# Side-chain changes in a minibinder directed at Synechococcus acylphosphatase

The surface covered by the starting minibinder comprised one helix of the acylphosphatase from Synechococcus sp., the neighboring C-terminal strand, and the tryptophan-bearing loop leading into that strand. The binder met it with helix 1, helix 2 and their connecting loop. All structures and binding effects described here were computed, not measured.

Target sequence: MSRGKHKPTITTERWRFFVEGKVQGVGFRQGCCRRAMDLGLSGWVRNLPDGRVEVQAEGTPMALSELRLWCERGPADARVSQVRPSQLPITGADWFEIRS

Starting binder sequence: ESEEEIKYDAEFVPEKLGKLGKFFDKMKDVERKKKLVRYALRMIKLAIKQGIFPKFPEDEQKAFLELKEKFEKFQKENQ

Structure prediction before any mutation:
Amino acid sequence: MSRGKHKPTITTERWRFFVEGKVQGVGFRQGCCRRAMDLGLSGWVRNLPDGRVEVQAEGTPMALSELRLWCERGPADARVSQVRPSQLPITGADWFEIRS
Amino acid sequence: ESEEEIKYDAEFVPEKLGKLGKFFDKMKDVERKKKLVRYALRMIKLAIKQGIFPKFPEDEQKAFLELKEKFEKFQKENQ
Repeated sequence: MSRGKHKPTITTERWRFFVEGKVQGVGFRQGCCRRAMDLGLSGWVRNLPDGRVEVQAEGTPMALSELRLWCERGPADARVSQVRPSQLPITGADWFEIRS
Repeated sequence: ESEEEIKYDAEFVPEKLGKLGKFFDKMKDVERKKKLVRYALRMIKLAIKQGIFPKFPEDEQKAFLELKEKFEKFQKENQ
């Protein structure tokens, strides 16, 4: 089928998650990036000076929900106490990266 | 205030670089390609600094060095 049949529109959103707890020095950024890549999300993850991890991700609502669920648990050595989500304007990010 | 340097594991880097290489090949926008190359070369530099490059399988070591050369050439040609 190569003709003018319309395909469903995929909604893209951008969200920020502030992740609190024992979340730095436990492989959180690498795990988050791996999960985001598997989910087809773009954006980035970084450690904040105050001990939190900041995640910004862009993609479908379903993929974003899956990444949020992953962040609520984190990697095995993490102890996540809270994930604080907020929606952001889309930036058109192309890939997911770890920022230092 | 200082940021902690990310510590990569040996399996993450080849997988991530492979995907960045595929993005690079598909991209047409030079400015977006410059951003990707800057990020990828930083990861390559850290992987060498952290001593994880020798831990890659030999075929992945070859692919890593080929991508490094490709990205360095692009960066030089597009300064």

Each step was made from, and compared with, the best design so far, termed the baseline.

## Step 1: Y39I

The predicted grip of the Y39I variant loosened sharply, and the change was dropped. Binder Y39, in helix 2, had packed against target W95 and E97 and hydrogen-bonded to the I98 backbone. With isoleucine, no reliable pose was obtained, possibly because it lacks both the ring and the hydrogen-bonding group.

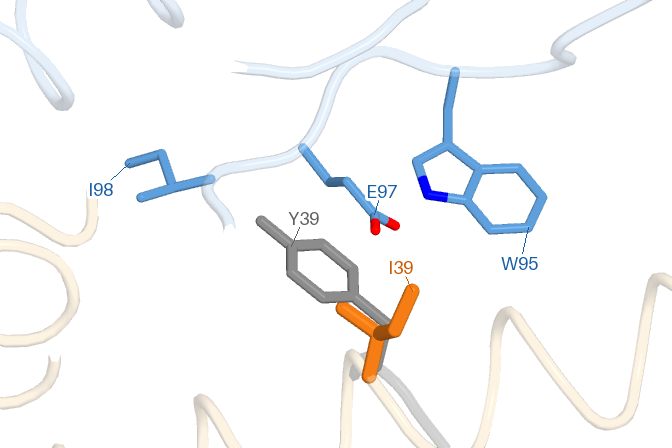
Y39I is overlaid on the earlier pose, with the old side chain in gray, the new one in orange and target W95, E97 and I98 in blue. The close-ups each come from a single predicted structure, whose polar contacts are dashed; the text goes by what most predictions agree on, which may be fewer bonds.

## Step 2: L36I

The computed effect of L36I on binding was neutral, and the baseline stood. Either isomer at this helix 2 position rested against target W95. Binder M27 lost its packing on that tryptophan, at no evident cost.

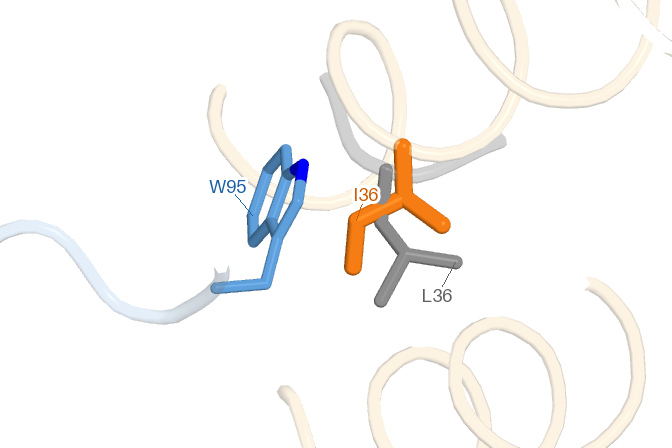
L36I is shown beside target W95.

## Step 3: E15Y

For E15Y, predicted binding was on par with the baseline, so the change was not adopted. Binder E15, in helix 1, had formed a salt bridge with target R34 while lying near the like-charged D38. Tyrosine instead packed against target R34 and M37 and hydrogen-bonded to D38, apparently an even exchange.

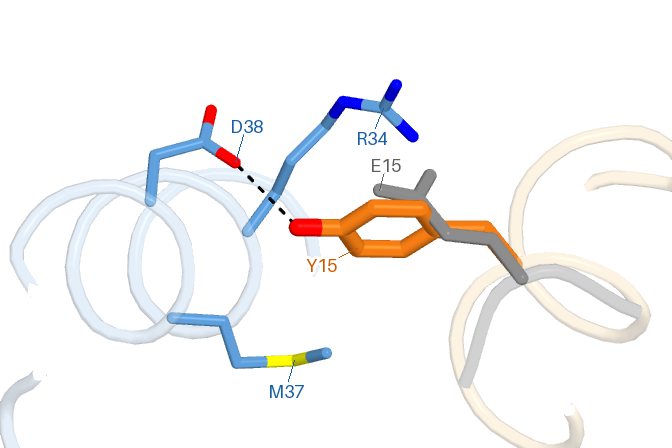
E15Y is shown with target R34, M37 and D38.

## Step 4: R32K/L36I

In the presence of R32K/L36I, modelled binding appeared unaffected, and the pair was set aside. In helix 2, lysine preserved the arginine's packing and salt bridge with target D94, suggesting that either cation could serve. Binder I36 still met target W95, although binder M27 and Y39 no longer packed against it.

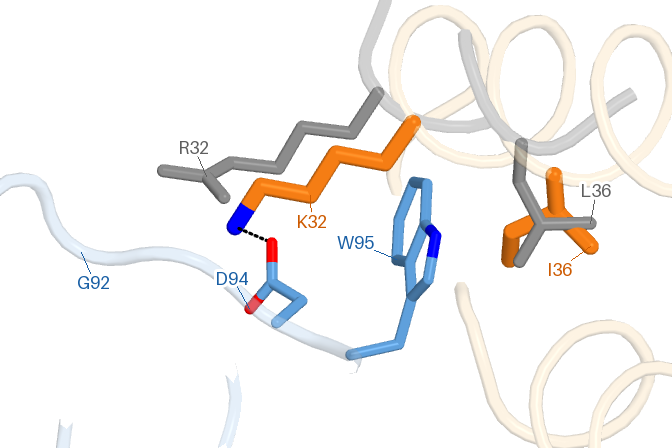
R32K/L36I is shown with target G92, D94 and W95.

## Step 5: K16I

The model suggested that K16I left affinity much higher than before, and the variant became the baseline. Binder K16, in helix 1, had contacted target C33 and M37 and hydrogen-bonded to the F96 backbone. Isoleucine kept only the M37 contact, so the contacts alone did not explain the gain. One possibility is that a hydrocarbon side chain avoided the cost of partly burying a charge against nonpolar residues.

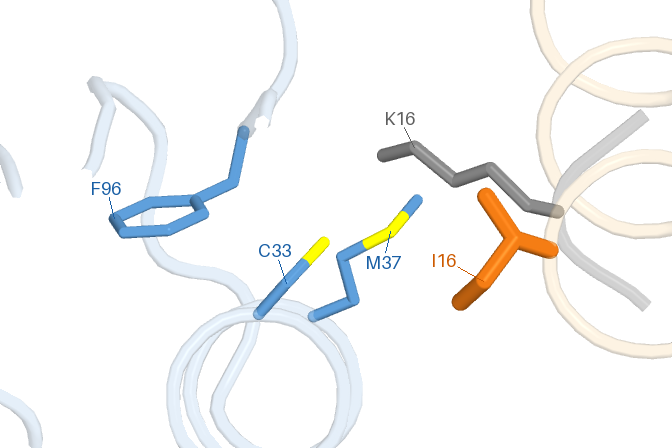
K16I is shown with target C33, M37 and F96.

## Step 6: D9M

The predicted grip of the D9M variant loosened, and the change was rejected. Binder D9, in helix 1, had shared a backbone hydrogen bond with target Q30, which methionine only grazed. The pose shifted: binder I6 left target R29 and I98, and binder K7 lost its bond to Q30. New contacts from binder E5 and Y8 to target G25, V26 and R29 seemingly did not offset the loss of polar pairing.

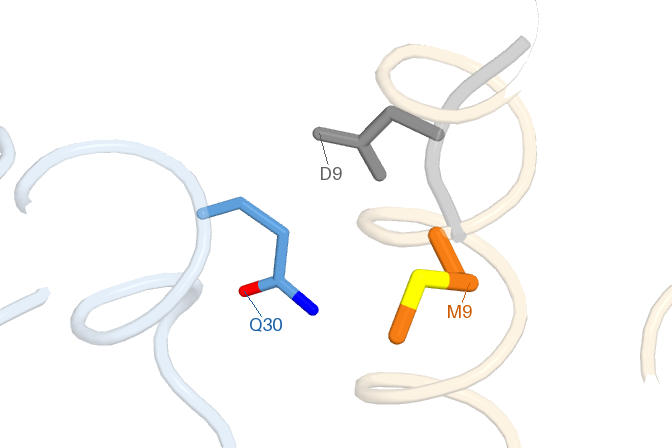
D9M is shown beside target Q30.

## Step 7: I6L/Y39L

The computed effect of I6L/Y39L was highly unfavorable for binding, and neither change was kept. Binder I6, in helix 1, had lain against target R29, Q30 and I98, while binder Y39 held the C-terminal strand. The variant could not be placed with confidence. This resembled Y39I, but the contributions of the two changes were not separated.

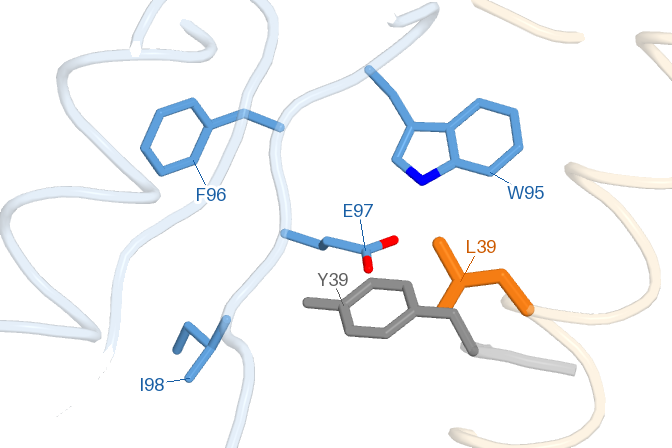
Y39L is shown with target W95, F96, E97 and I98.

## Step 8: K19W

For K19W, predicted binding was weaker than that of the baseline, which was retained. Binder K19, in helix 1, had packed against target M37 and formed a salt bridge with D38. Tryptophan maintained the packing but could not supply the charge, and the backbone hydrogen bond between binder D9 and target Q30 also disappeared. Either loss may have contributed.

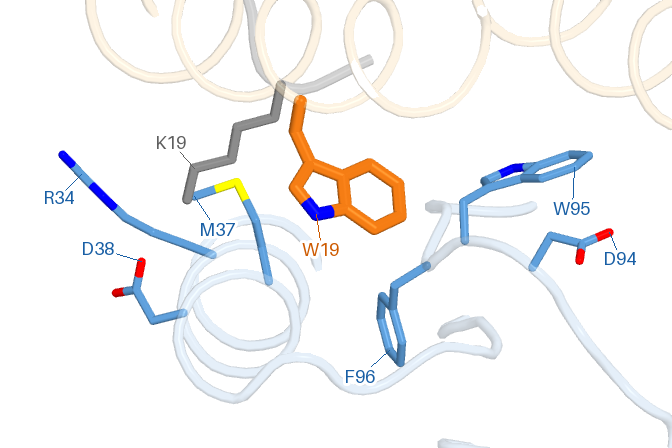
K19W is shown with target R34, M37, D38, D94, W95 and F96.

## Step 9: L20V/Y39K

With L20V/Y39K present, modelled binding appeared greatly diminished, and the pair was discarded. Binder L20, in helix 1, and Y39 had both leaned on target W95. Valine shortened one side chain, lysine replaced the other with a flexible cation, and no dependable pose emerged. Loss of the tyrosine was a plausible cause, though L20V was not examined alone.

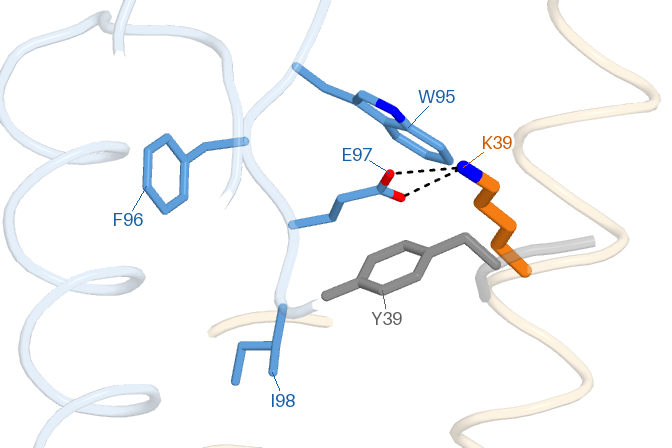
Y39K is shown with target W95, F96, E97 and I98.

## Step 10: D9N

According to the model, D9N left affinity about where it was, and aspartate was retained. Asparagine hydrogen-bonded to target Q30. Binder I6 and K7 lost the same contacts as with D9M, while binder E5 engaged target R29 and Q30 and binder Y8 bonded to the target V26 backbone. The contrast with methionine suggested that hydrogen bonding mattered more here than charge.

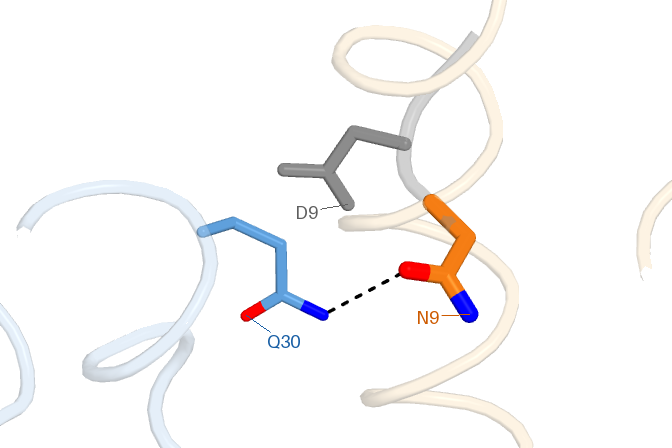
D9N is shown beside target Q30.

## Step 11: Y39H

The predicted grip of the Y39H variant slackened greatly, leaving the baseline unchanged. Histidine still touched target E97 but lost the packing on W95 and the bond to the I98 backbone. New contacts from binder S2 and E4 to target S100 did not compensate. The smaller ring probably could not span the site as tyrosine did.

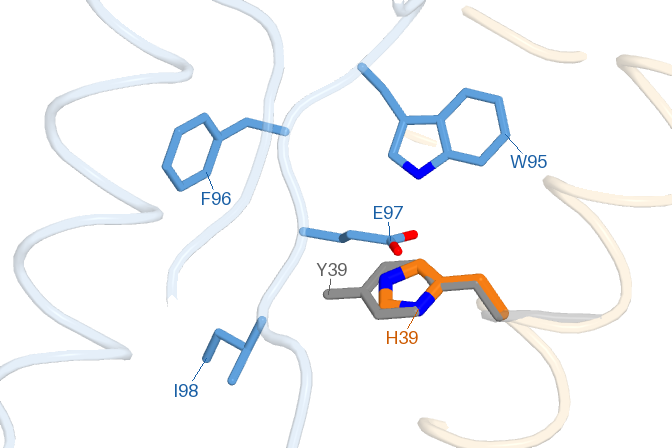
Y39H is shown with target W95, F96, E97 and I98.

## Step 12: F12T

F12T was computed to be strongly unfavorable for binding and was not carried forward. Binder F12, in helix 1, had bridged Q30 and C33 of the target helix and I98 of the target strand. Threonine reached only Q30 and R34, both in the helix, suggesting that a large nonpolar side chain was needed to cover both elements.

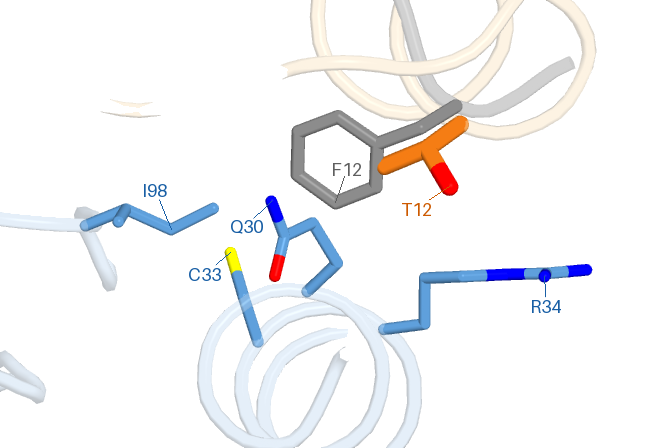
F12T is shown with target Q30, C33, R34 and I98.

## Step 13: M27F/R32K

For M27F/R32K, predicted binding was stronger than that of the baseline, and both changes were carried forward. In the binder loop, M27 had only brushed target D94 and W95, whereas phenylalanine packed against both. Binder K32 kept the salt bridge with D94 but lacked the arginine's bond to the target G92 backbone, and binder Y39 lost its packing on W95. Fuller coverage of the target loop by phenylalanine was a reasonable explanation, but M27F was not tested alone, so the gain belonged to the pair.

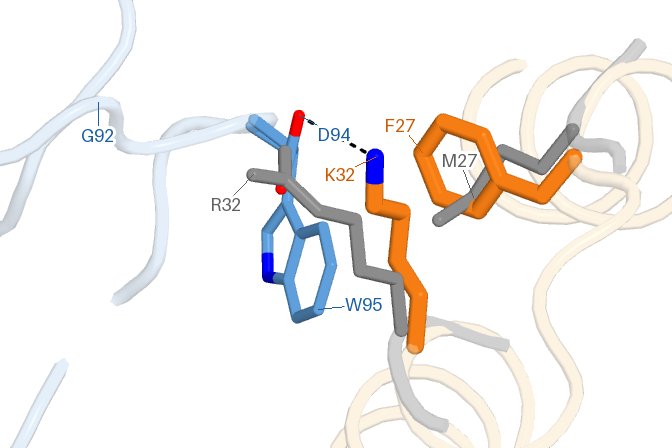
M27F/R32K is shown with target G92, D94 and W95.

## Step 14: E5D

In the presence of E5D, modelled binding appeared enhanced, and this variant became the baseline. Binder E5, early in helix 1, had made no persistent target contact. In a shifted pose, aspartate packed against target G25 and hydrogen-bonded to N47 and to the G25 and V26 backbone. The shorter side chain may have held its carboxylate better against the loop's backbone amides.

Binder E1 also gained a salt bridge with target R29, and binder E4 and Y8 settled against target G25 and V26, respectively. Binder I6 left target R29 and I98, and binder K7 lost its bond to Q30, so the gain may have reflected the whole rearrangement.

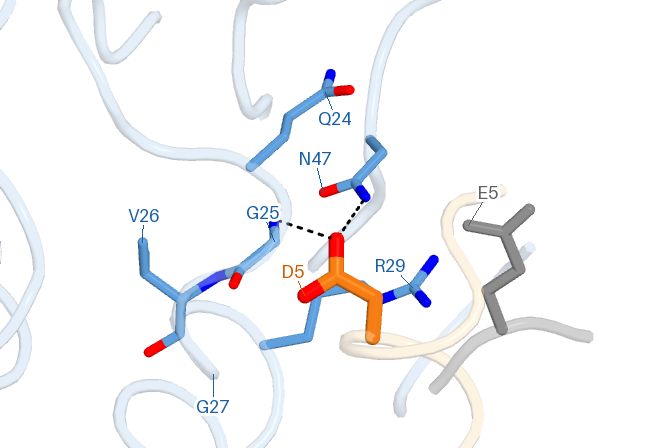
E5D is shown with target Q24, G25, V26, G27, R29 and N47, with the old binder overlaid on the new pose.

## Step 15: K19L

The model indicated that K19L left affinity far lower than before, and lysine was kept. Both side chains packed against target M37, so local contacts did not account for the decline. Farther away, binder D5 lost its packing on target G25 and its bonds to V26 and N47, pairing with R29 instead. This weakened hold on the loop may have outweighed new hydrogen bonds from binder Y8 and D9 to target D77 and Q30.

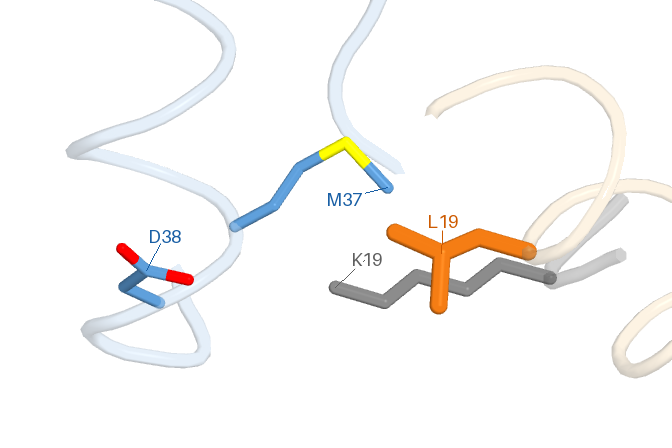
K19L is shown with target M37 and D38.

## Step 16: K19R

The predicted grip of the K19R variant loosened, and the baseline stood. Arginine retained the contact with target M37 and added a salt bridge with D38, but the pose shifted. Binder I6, K7 and D9 regained earlier contacts with target I98 and Q30, while binder E1, E4 and D5 lost interactions with target R29 and G25. An attractive local pairing thus seemed to come at the expense of the binder's N-terminal contacts.

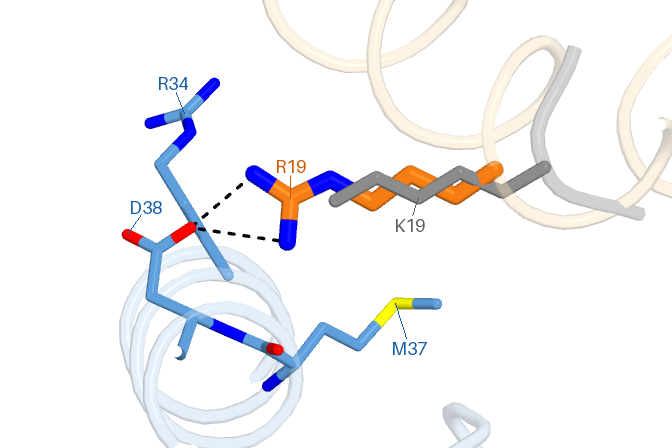
K19R is shown with target R34, M37 and D38.

## Step 17: Y8G/Y39W

The computed effect of Y8G/Y39W was highly unfavorable for binding, and the pair was rejected. Binder Y8, in helix 1, had covered target V26, G27 and Q30, whereas glycine scarcely reached Q30. Binder W39 kept the contacts with target W95 and E97 and the I98 backbone bond, but not the packing on I98. Binder D5 lost part of its hold on the target loop, and binder D9 left I98. The missing ring at position 8, glycine's low helix propensity and tryptophan's bulk could each have contributed.

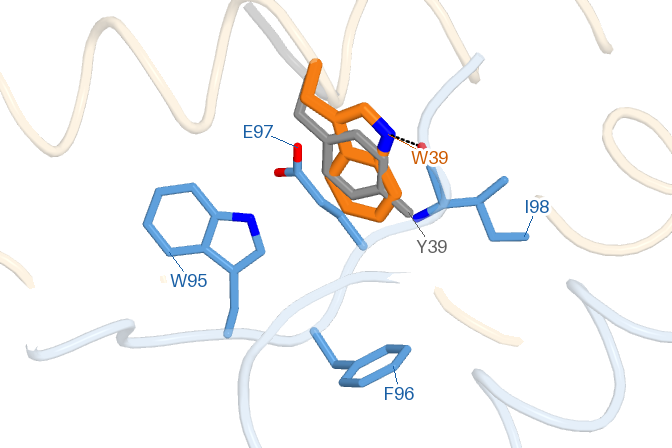
Y39W is shown with target W95, F96, E97 and I98.

## Resulting design: E5D/K16I/M27F/R32K

The best design carried E5D/K16I/M27F/R32K. It was predicted to bind far better than the starting design, and its interface was modelled with confidence.

Final binder sequence: ESEEDIKYDAEFVPEILGKLGKFFDKFKDVEKKKKLVRYALRMIKLAIKQGIFPKFPEDEQKAFLELKEKFEKFQKENQ

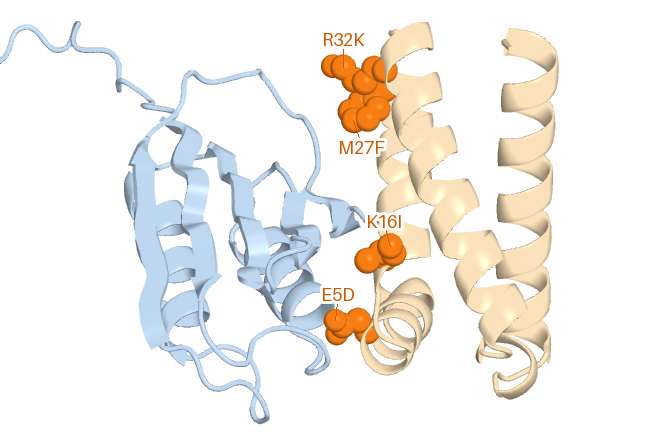
The final complex is shown with the target in pale blue, the binder in pale orange and the side chains changed by E5D/K16I/M27F/R32K as orange spheres.

## What the predictions favored at this surface

The predictions favored aromatic anchors at binder positions 12 and 39: phenylalanine spanning the target helix and I98, and tyrosine lying along target W95, E97 and I98 with a hydrogen bond to the strand backbone. Target W95 was further surrounded by binder F23, F27, K35 and L36, with isoleucine tolerated at position 36. Beside it, either lysine or arginine at binder position 32 paired with target D94.

Along helix 1, the preferred residues were isoleucine at position 16 and lysine at 19, both against target M37, a small hydrogen-bonding residue at 9, and aspartate at 5 against the target G25–V26 loop, which binder Y8 also covered. Position 15 accepted glutamate or tyrosine.

The predictions argued against replacing binder Y39, shrinking F12, placing methionine at position 9, or exchanging K19 for tryptophan, leucine or arginine. Added contacts did not by themselves signal better predicted binding, particularly when they were accompanied by a weaker hold of binder D5 on the target loop.